# Substitutions in an antibody Fv against a bacterial antibiotic biosynthesis monooxygenase

The binder, an antibody Fv, covers a mostly helical surface of a bacterial antibiotic biosynthesis monooxygenase, along with nearby loop and strand residues. This surface mixes hydrophobic side chains with several acidic ones and a lysine.

Target sequence: MSKTALYVRLEAKPEKAKEVEEFLKNALPLVLAESETITWYALKFTDTAFGIFDSFSSEDGRNSHLKGKVADALFAVADDLLAEQPVIIPVDLLASKIGAESEVAGAQSVNTKKYGLRFIDGL

Starting design: VH: QVQLVQSGAEVKKPGSSVKVSCKASGGTLDDHFVHWVRQAPGQGLEWIGRILAKYGTTFYNQKFKGRATITADKSTSTAYMELSSLRSEDTAVYYCARSSERSERGIAYWGQGTLVTVSS VL: QIQLTQSPSSLSASVGDRVTITCSASSSIFFMYWYQQKPGKAPKAWIYYTDDLASGVPSRFSGSGSGTDYTLTISSLQPEDFATYYCQQSDIYPLTFGGGTKVEIK

The two are predicted to dock like this:
């Protein structure tokens, strides 16, 4: 059970809020390639306030994520999209509940978020 | 391999300004941070600020905000740092440096440095 | 702003010695970066992400640490290792450097 997590707060420039939302949606394919990232949630709090919550198999997995393509992409676009630098907080996961994995026995990857999602190269 | 070549040494009077150039060859500045760092004689390294040339966006160390101006010219692959209202304590070697392809948060390629001497 | 305190500010050591340089951050960070600088020369990237050696850095160098406490270690000091080493953080702007550790021959 993963105990290592991150919470990221992203405050968008008002005129760039749509682009932040799209960046977060388009990051999913990069995250899916990260074997040590166990859960990943892109969050919208307000029109301009966004976040990421994710959990990892280990501290090494979290470090790999922080060195990874999602982190690089965020750092590269932050100046254009965000009103302030990202706030990245390491957290200990105290408890979690993950619902039933699959409603269909033998279902191939239940990455249903992948269907209908736009992929971005290099993000 | 990216190389950063800076303009030559300068001697300036207090109250004047200096503009140091940093030209990239063997690579581009556009998608990478270009940092400016200085080192007073016998002292450590001090970050002035940086620019991301793709967007023209800058971030300055508050110590230099109002005096430092960092710009870039994408067509010539050249970054610039101008420091105004010079004082004797601004005497230092000024470095430009570009971020790494592997780590946008790390600095990989450093220019040779430009000595700026401020004396009356 | 995150202040980095390097220790020691200087040290004298003999060829073959194990050398450890420390860098303490005023608040927790994810990664430390290290640079080597020789007199009259620009700094060279030495260690990325706390423990990833830059290209061409000998394996006798290593980095470690987490939170606020980070180290650079030279397992067996060589003549070409006499230089000043700087730590640096990029977690939070402004980027900050440690004061440097000058490694001199005994």
């Amino acid at each position: 059970m993963s105990k290592t997590a991150l919470y990221v707060r992203l405050e968008a420039k008002p005129e760039k809020a749509k682009e932040v939302e799209e960046f977060l949606k388009n990051a999913l394919p990069l995250v899916l390639a990260e074997s040590e990232t166990i859960t990943w949630y892109a969050l919208k709090f307000t029109d301009t306030a966004f976040g990421i919550f994710d959990s990892f198999s280990s501290e090494d997995g979290r470090n790999s994520h922080l060195k990874g393509k999602v982190a690089d992409a965020l750092f590269a676009v932050a100046d254009d999209l965000l009103a302030e630098q990202p706030v990245i907080i390491p957290v200990d996961l105290l408890a979690s509940k993950i619902g039933a994995e699959s409603e269909v026995a033998g279902a191939q990857s239940v990455n249903t978020k992948k269907y209908g999602l736009r992929f971005i190269d290099g993000l | 391999q990216v190389q950063l070549v800076q303009s030559g040494a300068e001697v300036k009077k207090p109250g004047s300004s200096v503009k140091v150039s940093c030209k990239a060859s063997g690579g581009t500045l556009d998608d990478h941070f270009v940092h400016w760092v200085r080192q007073a004689p016998g002292q450590g390294l001090e970050w002035i600020g940086r620019i991301l040339a793709k967007y023209g966006t800058t971030f300055y160390n508050q110590k230099f905000k109002g005096r430092a101006t960092i710009t870039a010219d994408k067509s010539t692959s050249t970054a610039y740092m101008e420091l105004s209202s010079l004082r004797s304590e601004d005497t230092a070697v000024y470095y430009c440096a570009r971020s790494s392809e592997r780590s946008e948060r790390g600095i990989a390629y450093w220019g040779q440095g430009t000595l700026v001497t401020v004396s009356s | 702003q995150i202040q980095l305190t390097q220790s020691p500010s200087s040290l004298s050591a003999s060829v073959g010695d194990r050398v450890t340089i420390t860098c303490s951050a005023s608040s927790s960070i994810f990664f430390m970066y290290w640079y080597q600088q020789k007199p009259g020369k620009a700094p060279k990237a030495w260690i990325y992400y706390t423990d990833d050696l830059a290209s061409g850095v000998p394996s006798r160098f290593s980095g470690s640490g987490s939170g606020t406490d980070y180290t650079l270690t030279i397992s067996s000091l060589q003549p070409e290792d006499f230089a000043t080493y700087y730590c640096q953080q990029s977690d939070i702007y402004p980027l900050t450097f440690g004061g440097g550790t000058k490694v001199e021959i005994k």

All structures and outcomes here are computed predictions, not measurements. HC and LC mark the binder's heavy and light chains, and residues without either label belong to the target. Numbering runs sequentially along each chain.

At the start, HC F33 and HC R105 lie against target F75, while HC R50 forms a salt bridge with D79. LC F30 sits among L6, L66, I88 and P90, and LC F31, LC Y49 and LC D52 gather around K67.

Step 1. The sequence containing HC E104->V is predicted to bind more tightly than the start. In CDR-H3, the glutamate only grazes D72 and F75, whereas valine packs against D72. Removing a negative charge beside an aspartate plausibly helps, even though LC Y93 loses its packing on Q85. The substitution is carried forward.

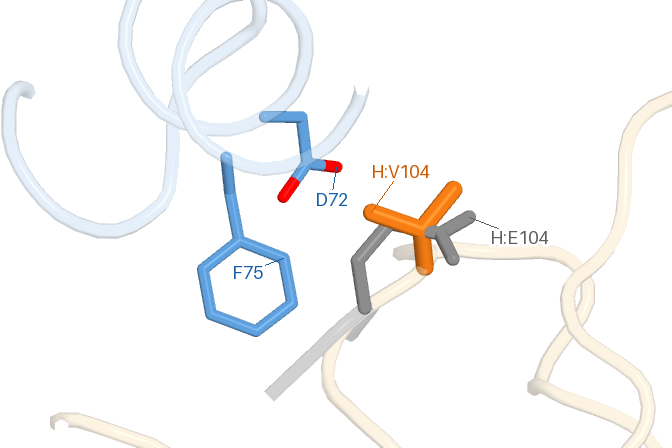
HC E104->V beside D72 and F75, with the old side chain gray, the new one orange and target residues blue. Dashes in these pictures mark polar contacts in a single prediction; the text follows the consensus of the predictions, so the two can differ.

Step 2. Next is HC F33->L/HC R105->N, and predicted affinity worsens. HC F33, in CDR-H1, rests on F75 and A76, but leucine finds no lasting contact. HC R105, in CDR-H3, now pairs with D72, hydrogen-bonds to the L66 backbone and lies against F75, while asparagine merely brushes F75. The binder shifts, gaining CDR-H2 contacts with D79 and D80 but losing hydrogen bonds to D72 and Q85. Either smaller side chain could be responsible, and neither is kept.

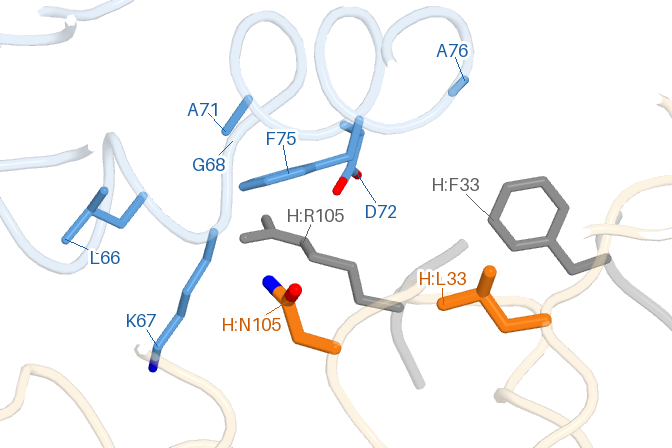
HC F33->L/HC R105->N, with target L66, D72, F75 and A76.

Step 3. With HC F59->Y/LC F30->N in place, the target is predicted to be engaged far worse than by the best design so far. Beforehand, HC F59 in CDR-H2 touches D79, and LC F30 in CDR-L1 covers L6, L66, I88 and P90. The variant cannot be placed reliably, so its contacts are unknown. A small polar asparagine probably suits that hydrophobic patch poorly, though the tyrosine may also contribute. Both are dropped.

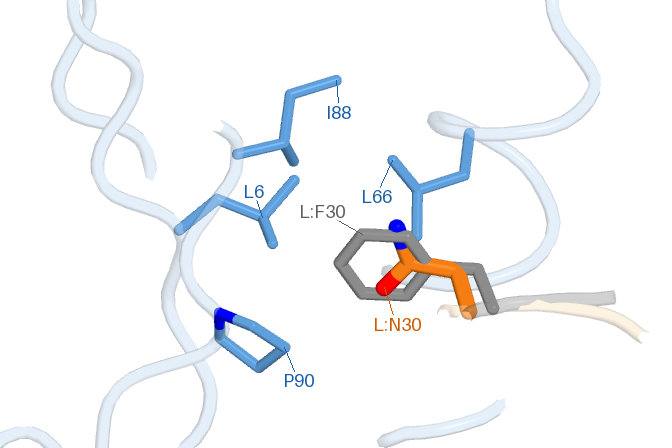
LC F30->N, with target L6, L66, I88 and P90.

Step 4. With HC R105->M/LC Y93->R, the modelled association with the target seems to improve. Methionine stays on F75 but gives up the arginine's bonds to D72 and L66. In CDR-L3, LC R93 keeps the backbone hydrogen bond to Q85 and trades contact with F75 for packing on Q85 and a salt bridge with D79. HC T57 also gains contacts with D79 and D80. The new charge pair is a plausible cause, but this step cannot separate the substitutions. Both are carried forward.

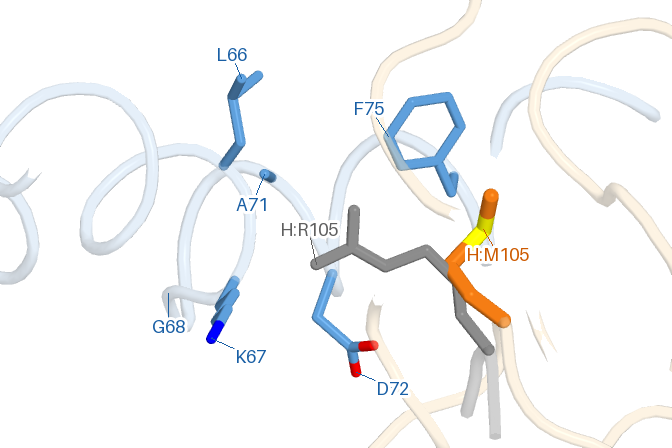
HC R105->M, with target L66, A71, D72 and F75.

Step 5. The HC F33->T/HC S103->G/LC F31->Y variant's predicted affinity decreases sharply. The original residues respectively touch A76, hydrogen-bond to D72, and lie across N63, L66 and K67. Threonine removes a ring, glycine removes a hydroxyl, and tyrosine adds a hydroxyl to a packed ring. Without a dependable structure for the variant, the loss cannot be assigned, and all three are discarded.

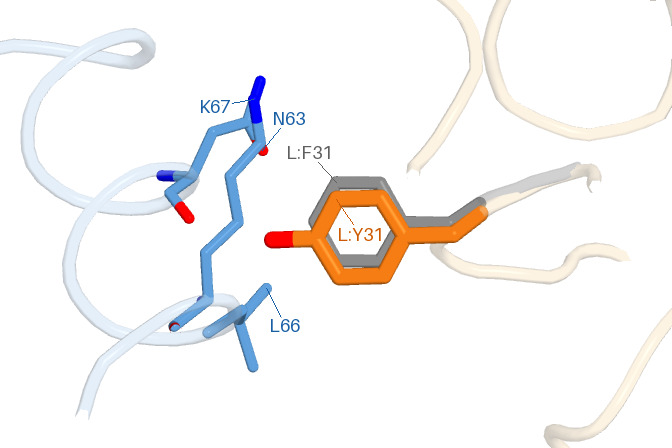
LC F31->Y laid onto the earlier design's pose, with target N63, L66 and K67.

Step 6. The note on HC R50->Q/HC T57->V reads: probably a far worse binder, by prediction. In CDR-H2, HC R50 pairs with D79, while HC T57 touches D79 and hydrogen-bonds to D80. The variant's placement is uncertain, but glutamine lacks the charge and valine the hydroxyl, so both aspartates may lose a polar partner. The best design so far stands.

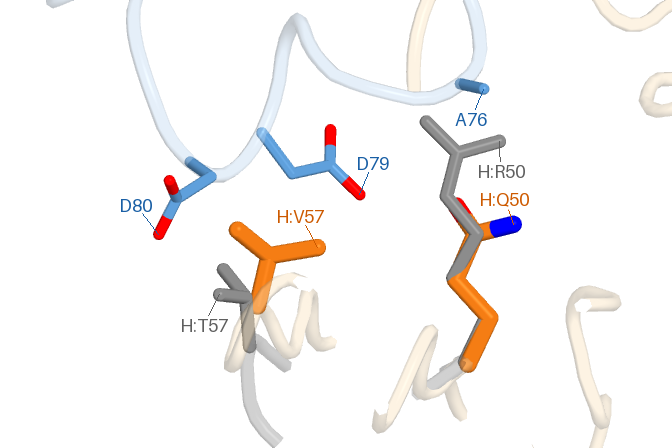
HC R50->Q/HC T57->V laid onto the earlier design's pose, with target A76, D79 and D80.

Step 7. The sequence containing HC R50->K/LC R93->Y is predicted to bind far more loosely. Lysine preserves one salt bridge with D79, while tyrosine replaces the other with a hydrogen bond and packing, and still holds Q85. Among other rearrangements, HC S103 loses its bond to D72. D79 may prefer two positive partners, or arginine's broad charged group over lysine's compact one. Neither substitution is kept.

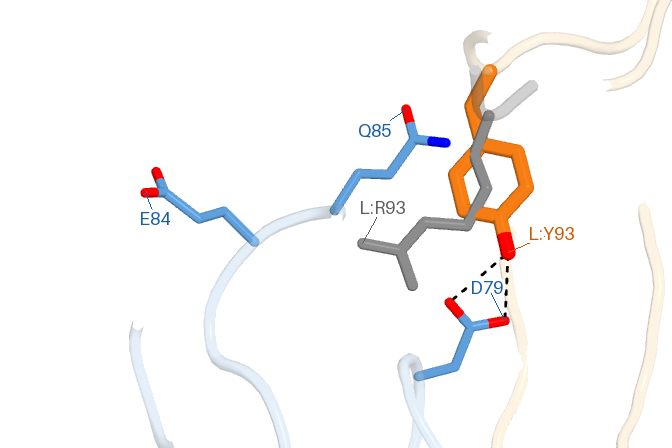
LC R93->Y, with target D79, E84 and Q85.

Step 8. Next is LC I92->G, and predicted affinity worsens. This CDR-L3 isoleucine leans on Q85, which glycine hardly reaches. Contacts from HC S103 to D72 and LC F31 to N63 also disappear, while HC V104 gains packing on D72 and LC D91 a backbone hydrogen bond to Q85. Lost packing and a more flexible loop could explain the decline. Isoleucine stays.

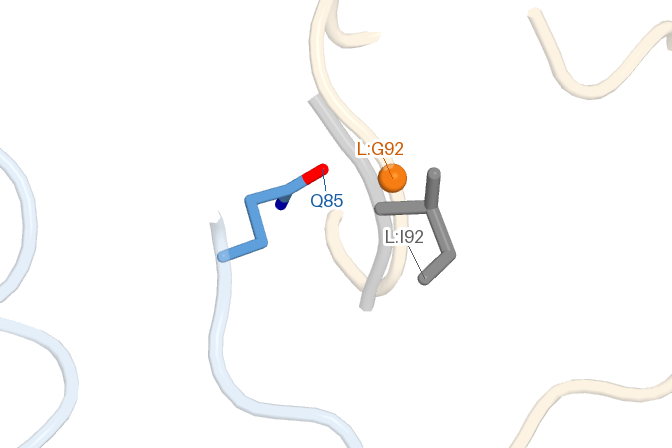
LC I92->G, with target Q85.

Step 9. With HC F33->Y/LC F30->Y/LC F31->Y in place, the target is expected to be engaged far worse than by the best design so far. Each substitution adds a hydroxyl to a packed ring: HC F33 on A76, LC F30 on the hydrophobic patch, and LC F31 on N63, L66 and K67. No trustworthy pose emerges. At least one site probably lacks room or a partner for the polar group, and the phenylalanines remain.

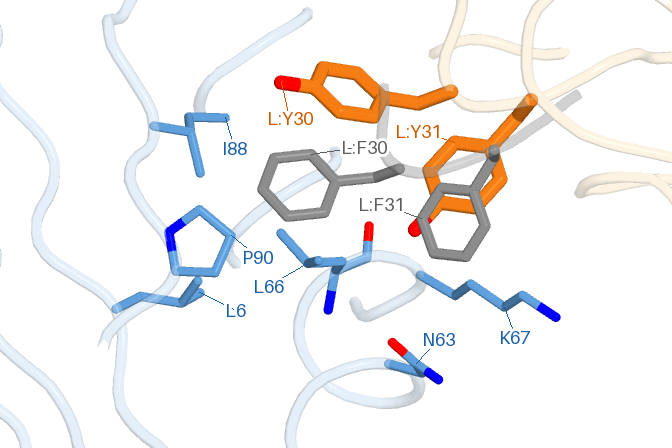
LC F30->Y/LC F31->Y, with target L6, N63, L66, K67, I88 and P90.

Step 10. With HC D30->T, the modelled association seems to hold. Neither residue makes a sustained target contact from this CDR-H1 position, which likely explains why removing the charge matters little. The best design so far is unchanged.

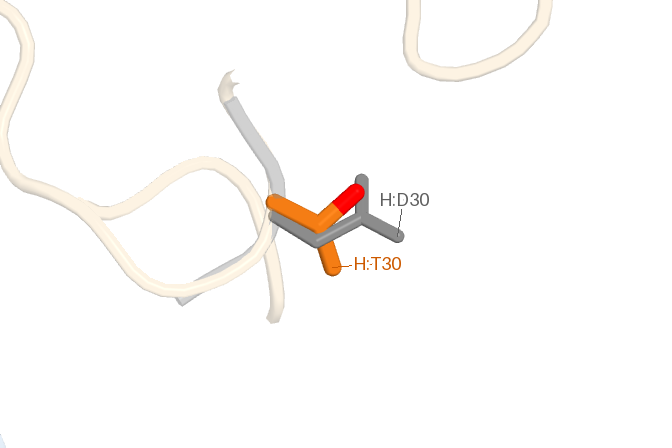
HC D30->T, with no target residue near enough to be drawn.

Step 11. The HC V104->P variant's predicted affinity decreases greatly. In the best design so far, valine rests on F75 and A76, and its backbone hydrogen-bonds to D72. Proline only packs against D72, and neighbouring HC S103 loses its bond to that residue too. Proline's rigid ring and missing amide hydrogen probably disrupt this grip on the aspartate. Valine is retained.

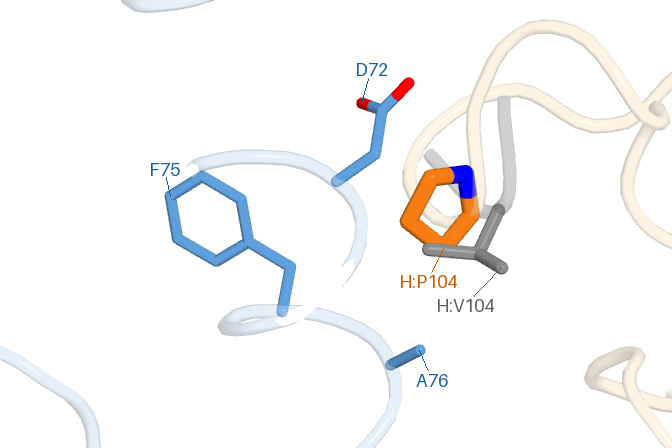
HC V104->P, with target D72, F75 and A76.

Step 12. The note on HC V104->Y reads: probably a neutral change in predicted binding. Tyrosine keeps the backbone hydrogen bond to D72 and the contact with A76, and packs on D72 in place of F75. Alongside the glutamate and proline results, this suggests that size matters less here than an uncharged side chain and an available backbone amide. Valine stays.

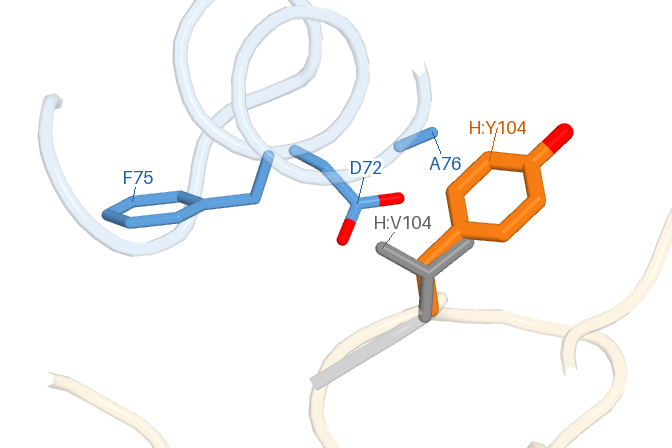
HC V104->Y, with target D72, F75 and A76.

Step 13. The sequence containing HC D30->T/HC M105->R/HC G106->I is predicted to bind more tightly. Methionine touches only F75, while the returning arginine also packs on A71, pairs with D72 and hydrogen-bonds to the L66 backbone. The other two positions have no steady target contact before or after, and LC F31 leaves N63. HC D30->T alone is about neutral, so arginine offers the likeliest explanation, although HC I106 could help shape CDR-H3. All three are carried forward.

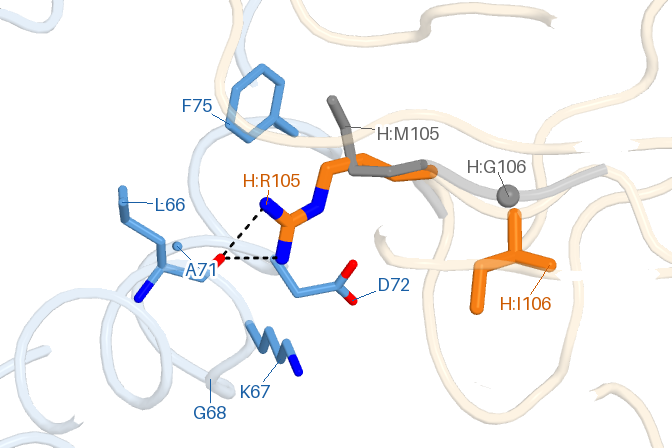
HC M105->R/HC G106->I, with target L66, A71, D72 and F75.

Step 14. Next is LC R93->V, and predicted affinity worsens. Valine still touches Q85, but the salt bridge with D79 and the backbone hydrogen bond to Q85 are gone. LC I92 also leaves Q85, and new packing by HC F59 on D79 and Q85 apparently does not compensate. This single substitution supports a preference for a long, positive side chain here, and arginine stays.

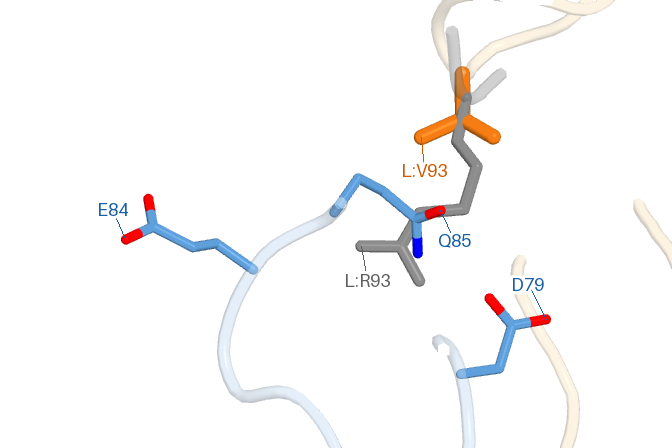
LC R93->V, with target D79, E84 and Q85.

Step 15. With HC R105->I/LC D52->Y in place, the target is predicted to be engaged far worse than by the best design so far. Isoleucine keeps F75 but loses L66, A71 and D72. In CDR-L2, LC D52 forms a salt bridge with K67, whereas tyrosine makes no stable contact. Losing both charge pairs probably explains the drop, though their shares are unknown. Neither substitution is kept.

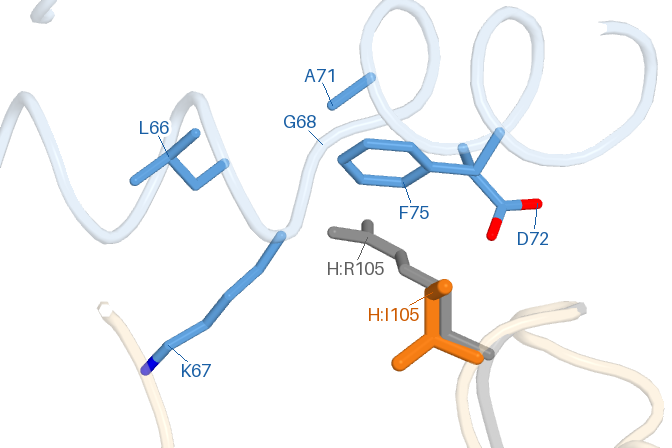
HC R105->I, with target L66, A71, D72 and F75.

The best design overall comes from step 13 and is predicted to bind far better than the start, with a confidently modelled interface. Its net changes are HC D30->T/HC E104->V/HC G106->I/LC Y93->R.

Final design: VH: QVQLVQSGAEVKKPGSSVKVSCKASGGTLTDHFVHWVRQAPGQGLEWIGRILAKYGTTFYNQKFKGRATITADKSTSTAYMELSSLRSEDTAVYYCARSSERSVRIIAYWGQGTLVTVSS VL: QIQLTQSPSSLSASVGDRVTITCSASSSIFFMYWYQQKPGKAPKAWIYYTDDLASGVPSRFSGSGSGTDYTLTISSLQPEDFATYYCQQSDIRPLTFGGGTKVEIK

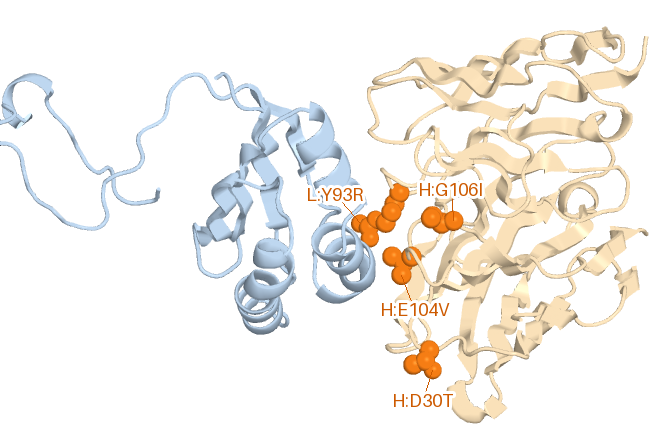
The whole final complex, with the target pale blue, the binder pale orange and side chains that differ from the start as orange spheres.

The predictions favor a binder that matches the target's charges: arginines at HC 50 and LC 93 for D79, arginine at HC 105 for D72, and aspartate at LC 52 for K67. Hydroxyls on HC T57 and HC S103 add hydrogen bonds to D80 and D72. For packing, they favor phenylalanine at LC 30 and LC 31 around L66 and at HC 33 on A76, isoleucine at LC 92 on Q85, and valine or tyrosine at HC 104. The preferences at HC 104, LC 92 and LC 93 rest on single substitutions, while the others are inferred from combined ones. The predictions disfavor glutamate or proline at HC 104, glycine at LC 92, polar replacements for the packed phenylalanines, and giving up salt bridges.